Side-chain variants of a minibinder against dephospho-CoA kinase

The starting design was a helical minibinder of 94 residues that rested its second and third helices on a largely helical face of dephospho-CoA kinase from Heliobacteriaceae. All structures and outcomes described here were computed, and none was tested experimentally.

Target sequence: MTGMKIALTGKMRAGKDTAADYLVNYLGFKRFALGDGIRDLCSQLFPGADANGKPRTLYQNVGEAMRKIESDVWINHLLRRIDEETRHDDNIVVTDIRQWDEYFSMMDNGFLIGRVNASEITRIRRMKALGDQVNVNRIRHKTEKVVDKLFVDFEIENEGSVKEMYRQMDQVLINLTKKVA

Starting binder sequence: MSEEADERLLDKLRRAAEGGSPFPPSPAALKAGMKIFRIMLNLKKQLKDPDLSPEDREEIEEAVAAAKKYLLKRFRPFFEEIGEAEQFERILDA

Co-folded model of the target and the binder:
């Protein structure tokens, strides 16, 4: 039986990581992210760089430098890791897809695309509660507008409690398995 | 070109992929490819909007280029084996 492959997208603070945590911790999914390769490379080349927290500038610089050499490098690295670390019947969730190349790559590799939604007001409230600087230009940036244009296989509305989101995830998974039957 | 013409192009792509190669794409690969192709056609229709801002035009062109890249990567070898690679590229560029 072939495992379920899901890729999650969504705007900043919509709840993508909470949805992925549910799949992993309660439903046994194996989690992958495009950033995993960058973090792994940085930990090998710059040991101790994360001793005082996540070195976001380092990750951005290394990520961009390698993409200038090969634009698909992190997508290809992710796909090789999935091939090496999973079996065909494993359930897989990929997070942090945000660009057209990443989106089409996931579709090309048989992933079902899910969007986690939350209103702009709710996302701003969450940003303030977490200490993020609220910047309208970032919230309405080009990459955030792309998320609205993506064709997806399912959507999750995350306007309320975490438990309500989990209930929606359960229903989505039931519906997806019934289409196979 | 009308939605009926787009559907005819989709049918031609499906039939060529299914009938012409000694190693045809799997049903899953064909399904994914058709989905990407339909998205690309929708994006190209959006480019015909005369009121489209330059910023939105540039983003949609990037999306079309990304879709084309994955369609070529997945399907060009199959069309090449049946002598239809250039026709396939013309379909993607139309």
């Amino acid at each position: 039986m072939t495992g379920m492959k899901i890729a999650l997208t969504g705007k900043m603070r919509a709840g993508k990581d909470t949805a992925a945590d549910y799949l992993v911790n309660y439903l046994g999914f194996k989690r992958f992210a495009l950033g995993d390769g960058i973090r792994d490379l940085c930990s090998q080349l710059f040991p101790g760089a994360d001793a005082n927290g996540k070195p976001r500038t380092l990750y951005q610089n290394v990520g961009e430098a390698m993409r200038k050499i090969e634009s698909d490098v992190w997508i290809n690295h992710l796909l090789r890791r999935i091939d090496e670390e999973t079996r065909h019947d494993d359930n897989i969730v990929v997070t942090d897809i945000r660009q057209w190349d990443e989106y089409f790559s996931m579709m090309d590799n048989g992933f079902l695309i899910g969007r986690v939604n939350a209103s702009e007001i709710t996302r701003i409230r969450r940003m303030k509660a977490l200490g993020d600087q609220v910047n309208v230009n970032r919230i309405r940036h080009k990459t955030e507008k792309v998320v609205d244009k993506l064709f997806v296989d399912f959507e999750i509305e995350n306007e309320g409690s975490v438990k309500e989101m989990y209930r929606q995830m359960d229903q989505v998974l039931i519906n997806l398995t019934k289409k196979v039957a | 070109m009308s939605e009926e013409a787009d559907e005819r192009l989709l049918d031609k792509l499906r039939r060529a992929a299914e009938g012409g190669s000694p190693f045809p794409p799997s049903p899953a690969a064909l399904k994914a490819g058709m989905k990407i192709f339909r998205i690309m056609l929708n994006l190209k229709k959006q480019l015909k909007d005369p009121d489209l801002s330059p910023e939105d035009r540039e983003e949609i062109e990037e999306a079309v280029a990304a879709a084309k890249k994955y369609l070529l990567k997945r399907f060009r070898p199959f069309f090449e084996e049946i002598g239809e690679a250039e026709q396939f590229e013309r379909i993607l560029d139309a």

Binder residues I36, I39, A63, A66, A67 and Y70 covered a hydrophobic patch formed by target W100, Y103, F104, M107 and F151. Around it, binder K35, K69 and R74 formed salt bridges with acidic target residues, while binder E59 and E62 paired with target lysines. Below, residues belong to the binder unless assigned to the target.

In step 1, the swap A66L outperformed the starting design in predicted binding. On helix 3, leucine touched target W100, D101 and F104, as alanine had, and its larger side chain probably filled the space more fully in this setting. Elsewhere, L43 gained contact with target W100, and E62 lost its salt bridge to target K142. The swap was carried forward.

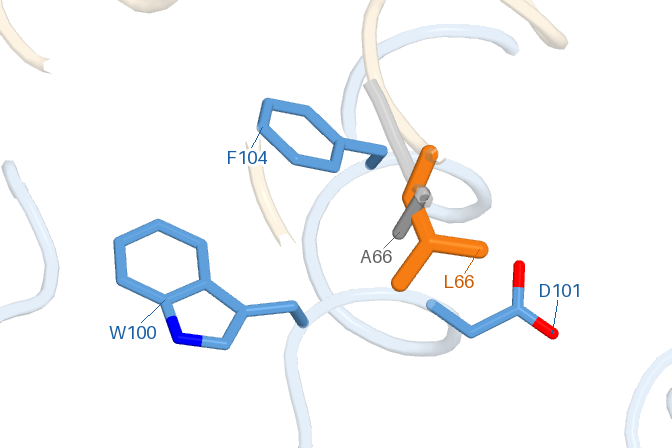
A66L beside target W100, D101 and F104, with the old side chain in gray, the new one in orange and target residues in blue. Each close-up shows one of several predicted models, with close polar atoms joined by dashes; only those that persist from model to model count as bonds in the text.

When the binder also carried N42G, L66I and A67D in step 2, its predicted affinity fell sharply. N42 on helix 2 had touched target F151, and both L66 and A67 had met target F104, but the variant could not be placed reliably. Burying an aspartate against an aromatic ring was a plausible cause, although the swaps were not separated.

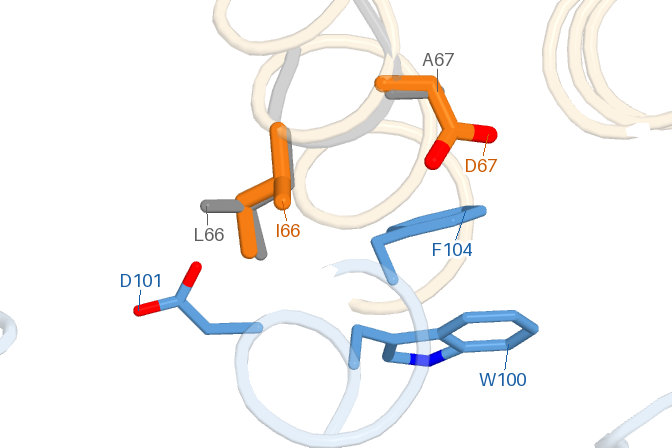
L66I and A67D overlaid on the earlier design's pose, with target W100, D101 and F104.

Step 3, E55K, was judged a loss for predicted binding. Neither side chain at this helix 3 position made a steady contact with the target, so the contacts did not explain the result. Longer-range repulsion from target lysines was one possibility.

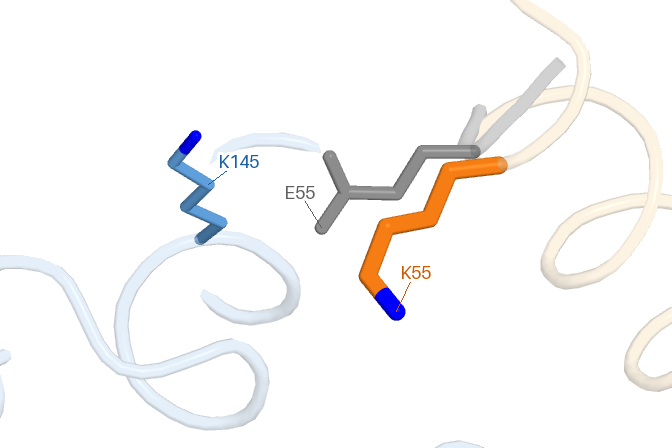
E55K shown with target K145.

The effect of A67V in step 4 was to reduce predicted binding greatly. Alanine had lain against target F104, and with valine no dependable binding arrangement emerged. The site probably had too little room for a branched side chain, and valine also favors helices less than alanine does.

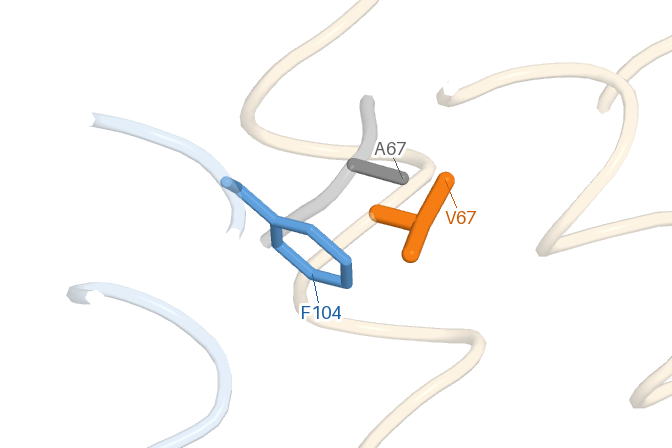
A67V shown with target F104.

Carrying Y70E in step 5, the binder was predicted to bind far worse than the best design so far. The helix 3 tyrosine had hydrogen-bonded to target D101 and also lain across target F104, S105 and D108. Glutamate retained contact with target F104 but brought a negative charge close to target D108, suggesting repulsion along this acidic edge.

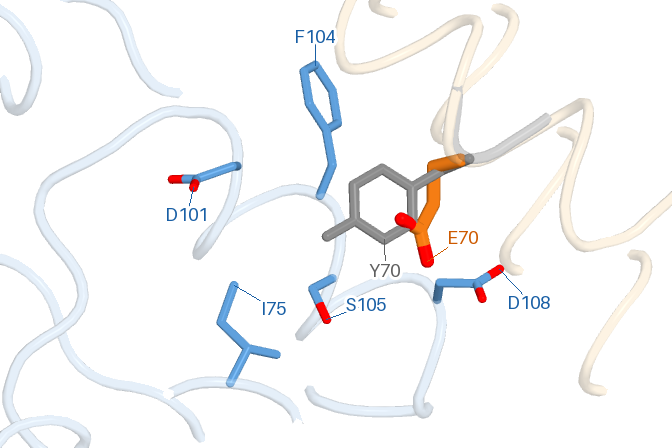
Y70E with target D101, F104, S105 and D108.

In step 6, the pair I39L and L43F fell far short of the best design so far in modelled binding. On helix 2, leucine 39 kept the contacts with target Y103, F104 and F151 but lost target M107, while residue 43 still met target W100. I36 also lost contact with target D108. Both swaps preserved hydrophobicity, which pointed to a poorer fit in shape at one or both sites.

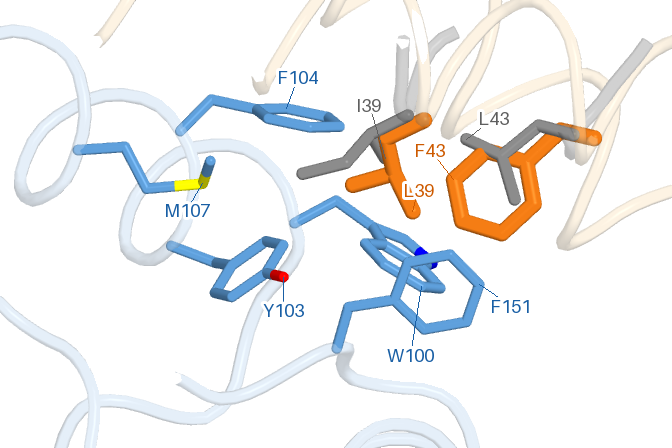
I39L and L43F with target W100, Y103, F104, M107 and F151.

When K35S, Y70R and I91V were introduced in step 7, predicted affinity fell. Serine 35 gave up the salt bridge to target D153 and only grazed target M107. Arginine 70 lost the hydrogen bond to target D101 but formed one to target S105, along with salt bridges to target D72 and D108. K69 gained a hydrogen bond to target S71, and residue 91 on helix 4 stayed out of steady contact. The new polar contacts apparently did not offset the losses.

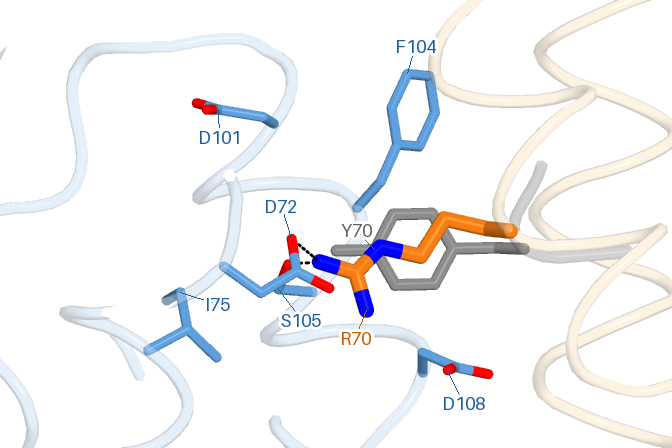
Y70R with target D72, D101, F104, S105 and D108.

Step 8, R74Q, was judged about neutral for predicted binding and was not retained. The salt bridge from helix 3 to target D108 gave way to a glancing contact, suggesting that this ion pair contributed little.

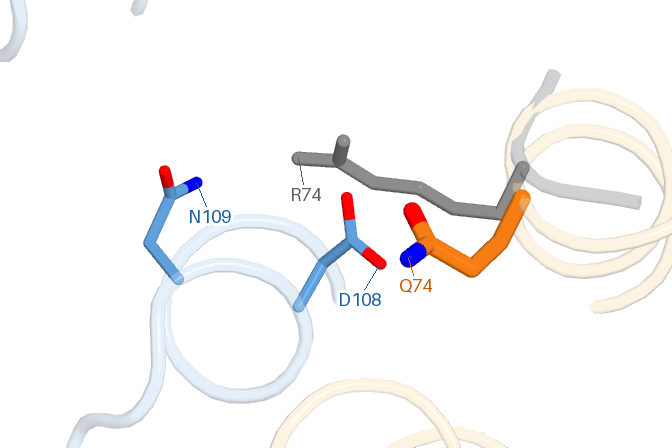
R74Q with target D108 and N109.

Together, L66Y, A67V and Y70V in step 9 greatly reduced predicted binding. All the replaced residues had touched target F104, and the variant had no reliable placement. A67V had been very damaging alone and may have sufficed here, leaving the other swaps unresolved.

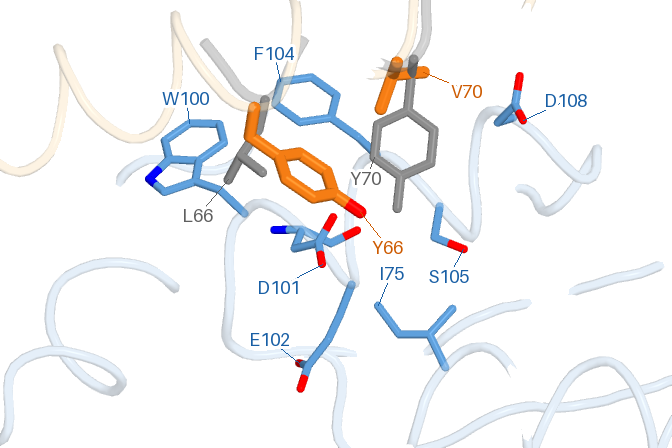
L66Y and Y70V overlaid on the earlier design's pose, with target W100, D101, F104 and D108.

Carrying I39P, L43Y and K69E in step 10, the binder was predicted to bind far worse than the best design so far. I39 had sat in the hydrophobic patch, L43 had met target W100, and K69 had brushed target D101. The modelled complex became uncertain. Proline may have disrupted helix 2, though added bulk at 43 or an acid near target D101 could also have contributed.

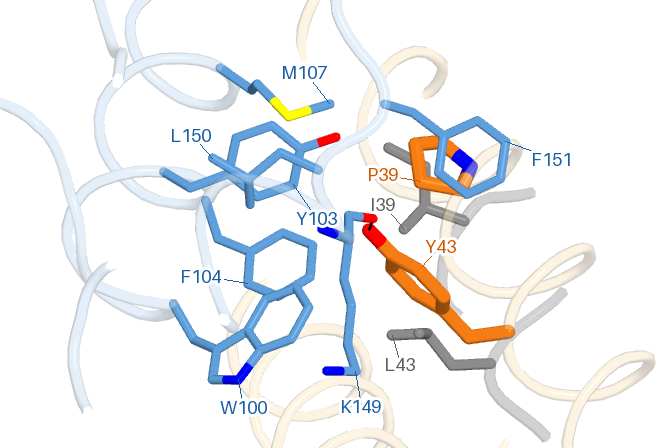
I39P and L43Y with target W100, Y103, F104, M107 and F151.

In step 11, N42E with Y70V outperformed the best design so far, still the A66L variant, in predicted binding. Residue 42 stayed against target F151. Valine 70 kept contact with target F104 and D108 but gave up target D101 and S105, and K69 gained a hydrogen bond to target S71. The tyrosine's hydrogen bond thus appeared dispensable, although neither swap could be credited alone. Both were carried forward with A66L.

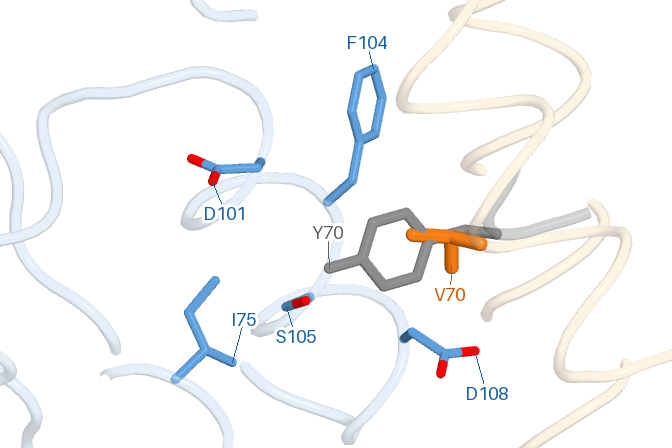
Y70V with target D101, F104, S105 and D108.

When I39F, E59W and A63S were added in step 12, predicted affinity dropped steeply. I39 had contacted the hydrophobic patch, and on helix 3, A63 had touched target W100 while E59 had hydrogen-bonded to it and paired with target K149. No trustworthy arrangement was obtained, perhaps because the large rings crowded the interface.

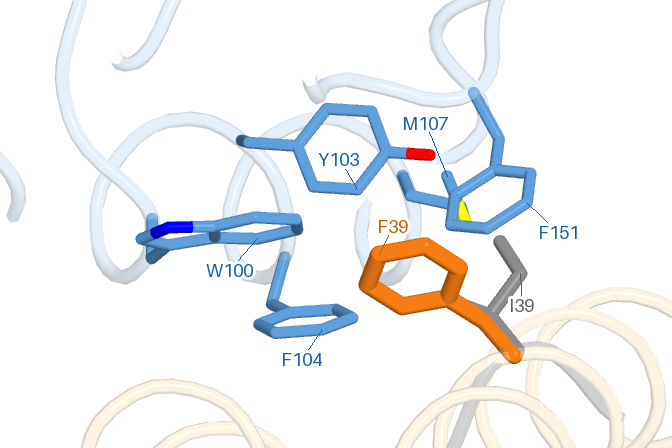
I39F overlaid on the earlier design's pose, with target W100, Y103, F104, M107 and F151.

Step 13, combining K35I, E59Y and A67V, was judged a heavy loss for predicted binding. The swaps removed the charges that had paired with target D153 and K149 and enlarged the residue facing target F104. The binder's position became uncertain, as in every variant containing A67V.

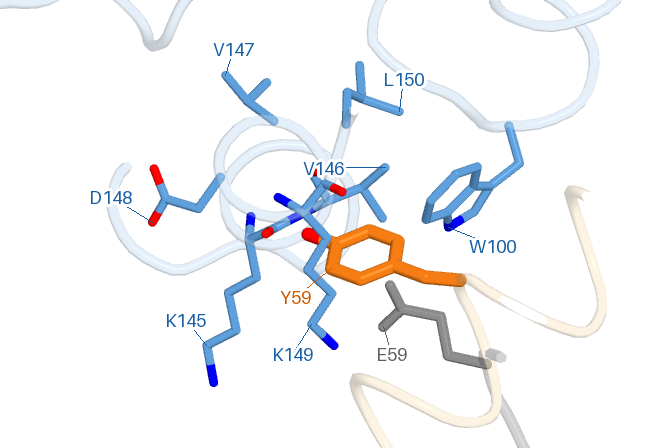
E59Y overlaid on the earlier design's pose, with target W100, K145, V146 and K149.

The joint effect of E59I, A63G and L66A in step 14 was to boost predicted binding. Isoleucine 59 lost the salt bridge to target K149 but nestled among target W100, K142, V146 and K149, with a backbone hydrogen bond to that tryptophan. Glycine 63 only skimmed target W100 and F104, while alanine 66 kept both and lost target D101. E55 gained a salt bridge to target K145, and D56 came against target K149. The smaller residues may have let helix 3 settle around the new hydrophobic contact, but no swap was isolated. All were kept.

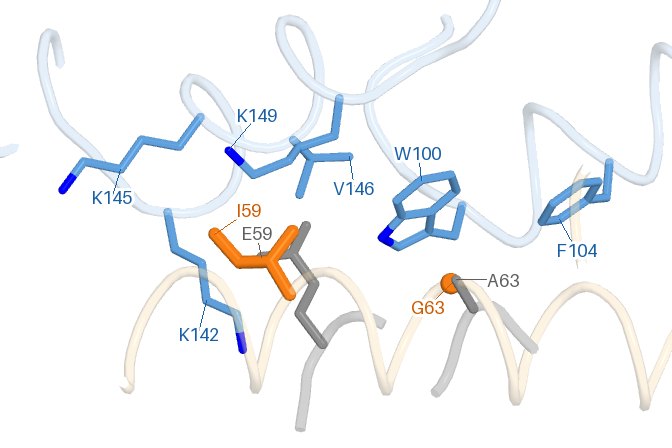
E59I and A63G with target W100, F104, K142, K145, V146 and K149.

Carrying I59Y and I60Y in step 15, the binder was predicted to bind worse than the best design so far. Tyrosine 59 retained target W100 and V146 but lost target K142 and K149, while residue 60 still touched target K149. E55 and D56 no longer lay closely against target K145 and K149, suggesting that the rings displaced this part of helix 3.

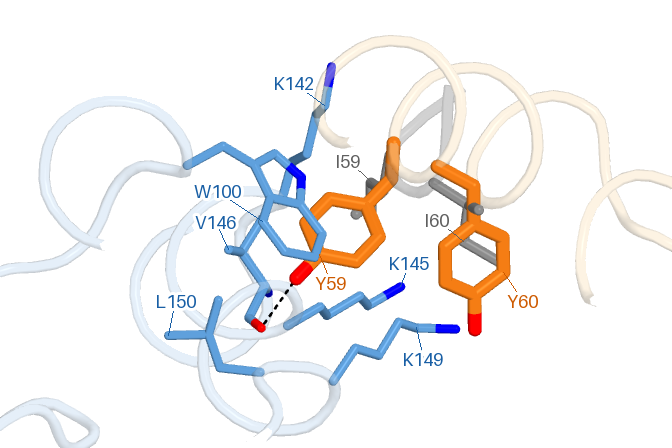
I59Y and I60Y with target W100, K142, K145, V146 and K149.

The best design overall came from step 14 and was predicted to bind far better than the start. It carried N42E, E59I, A63G and Y70V, with position 66 back at alanine.

Final binder sequence: MSEEADERLLDKLRRAAEGGSPFPPSPAALKAGMKIFRIMLELKKQLKDPDLSPEDREIIEEGVAAAKKVLLKRFRPFFEEIGEAEQFERILDA

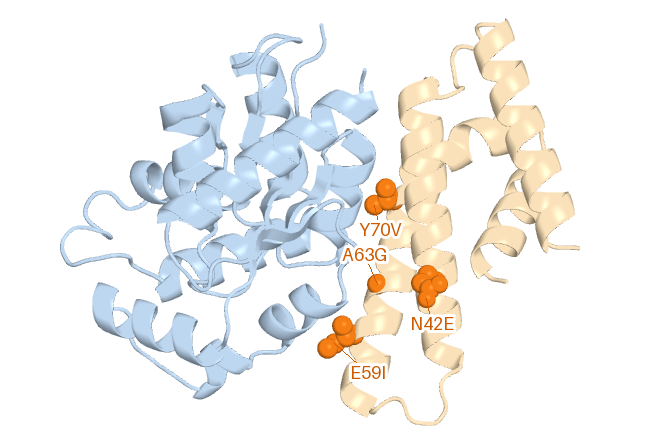
The final complex, with the target in pale blue, the binder in pale orange and side chains that differ from the start as orange spheres.

The predictions favored closely fitting aliphatic side chains over target W100, F104, M107 and F151, supplied by I36, I39 and L43 on helix 2 and by I59, A66, A67 and V70 on helix 3. Alanine was preferred at 67, whereas the choice at 66 varied with context: leucine helped in the starting design, and alanine served alongside I59 and G63. At the rim, the favored design matched K35, K69 and K73 to target D153 and D72, and acidic residues at 55, 56, 58 and 62 to target K142, K145 and K149, while the R74 salt bridge appeared optional. The predictions argued against valine at 67, glutamate at 70 and lysine at 55. Less certainly, because these swaps came in combinations, they also disfavored replacing K35 or I39 and placing aromatic rings at 43, 59 or 60.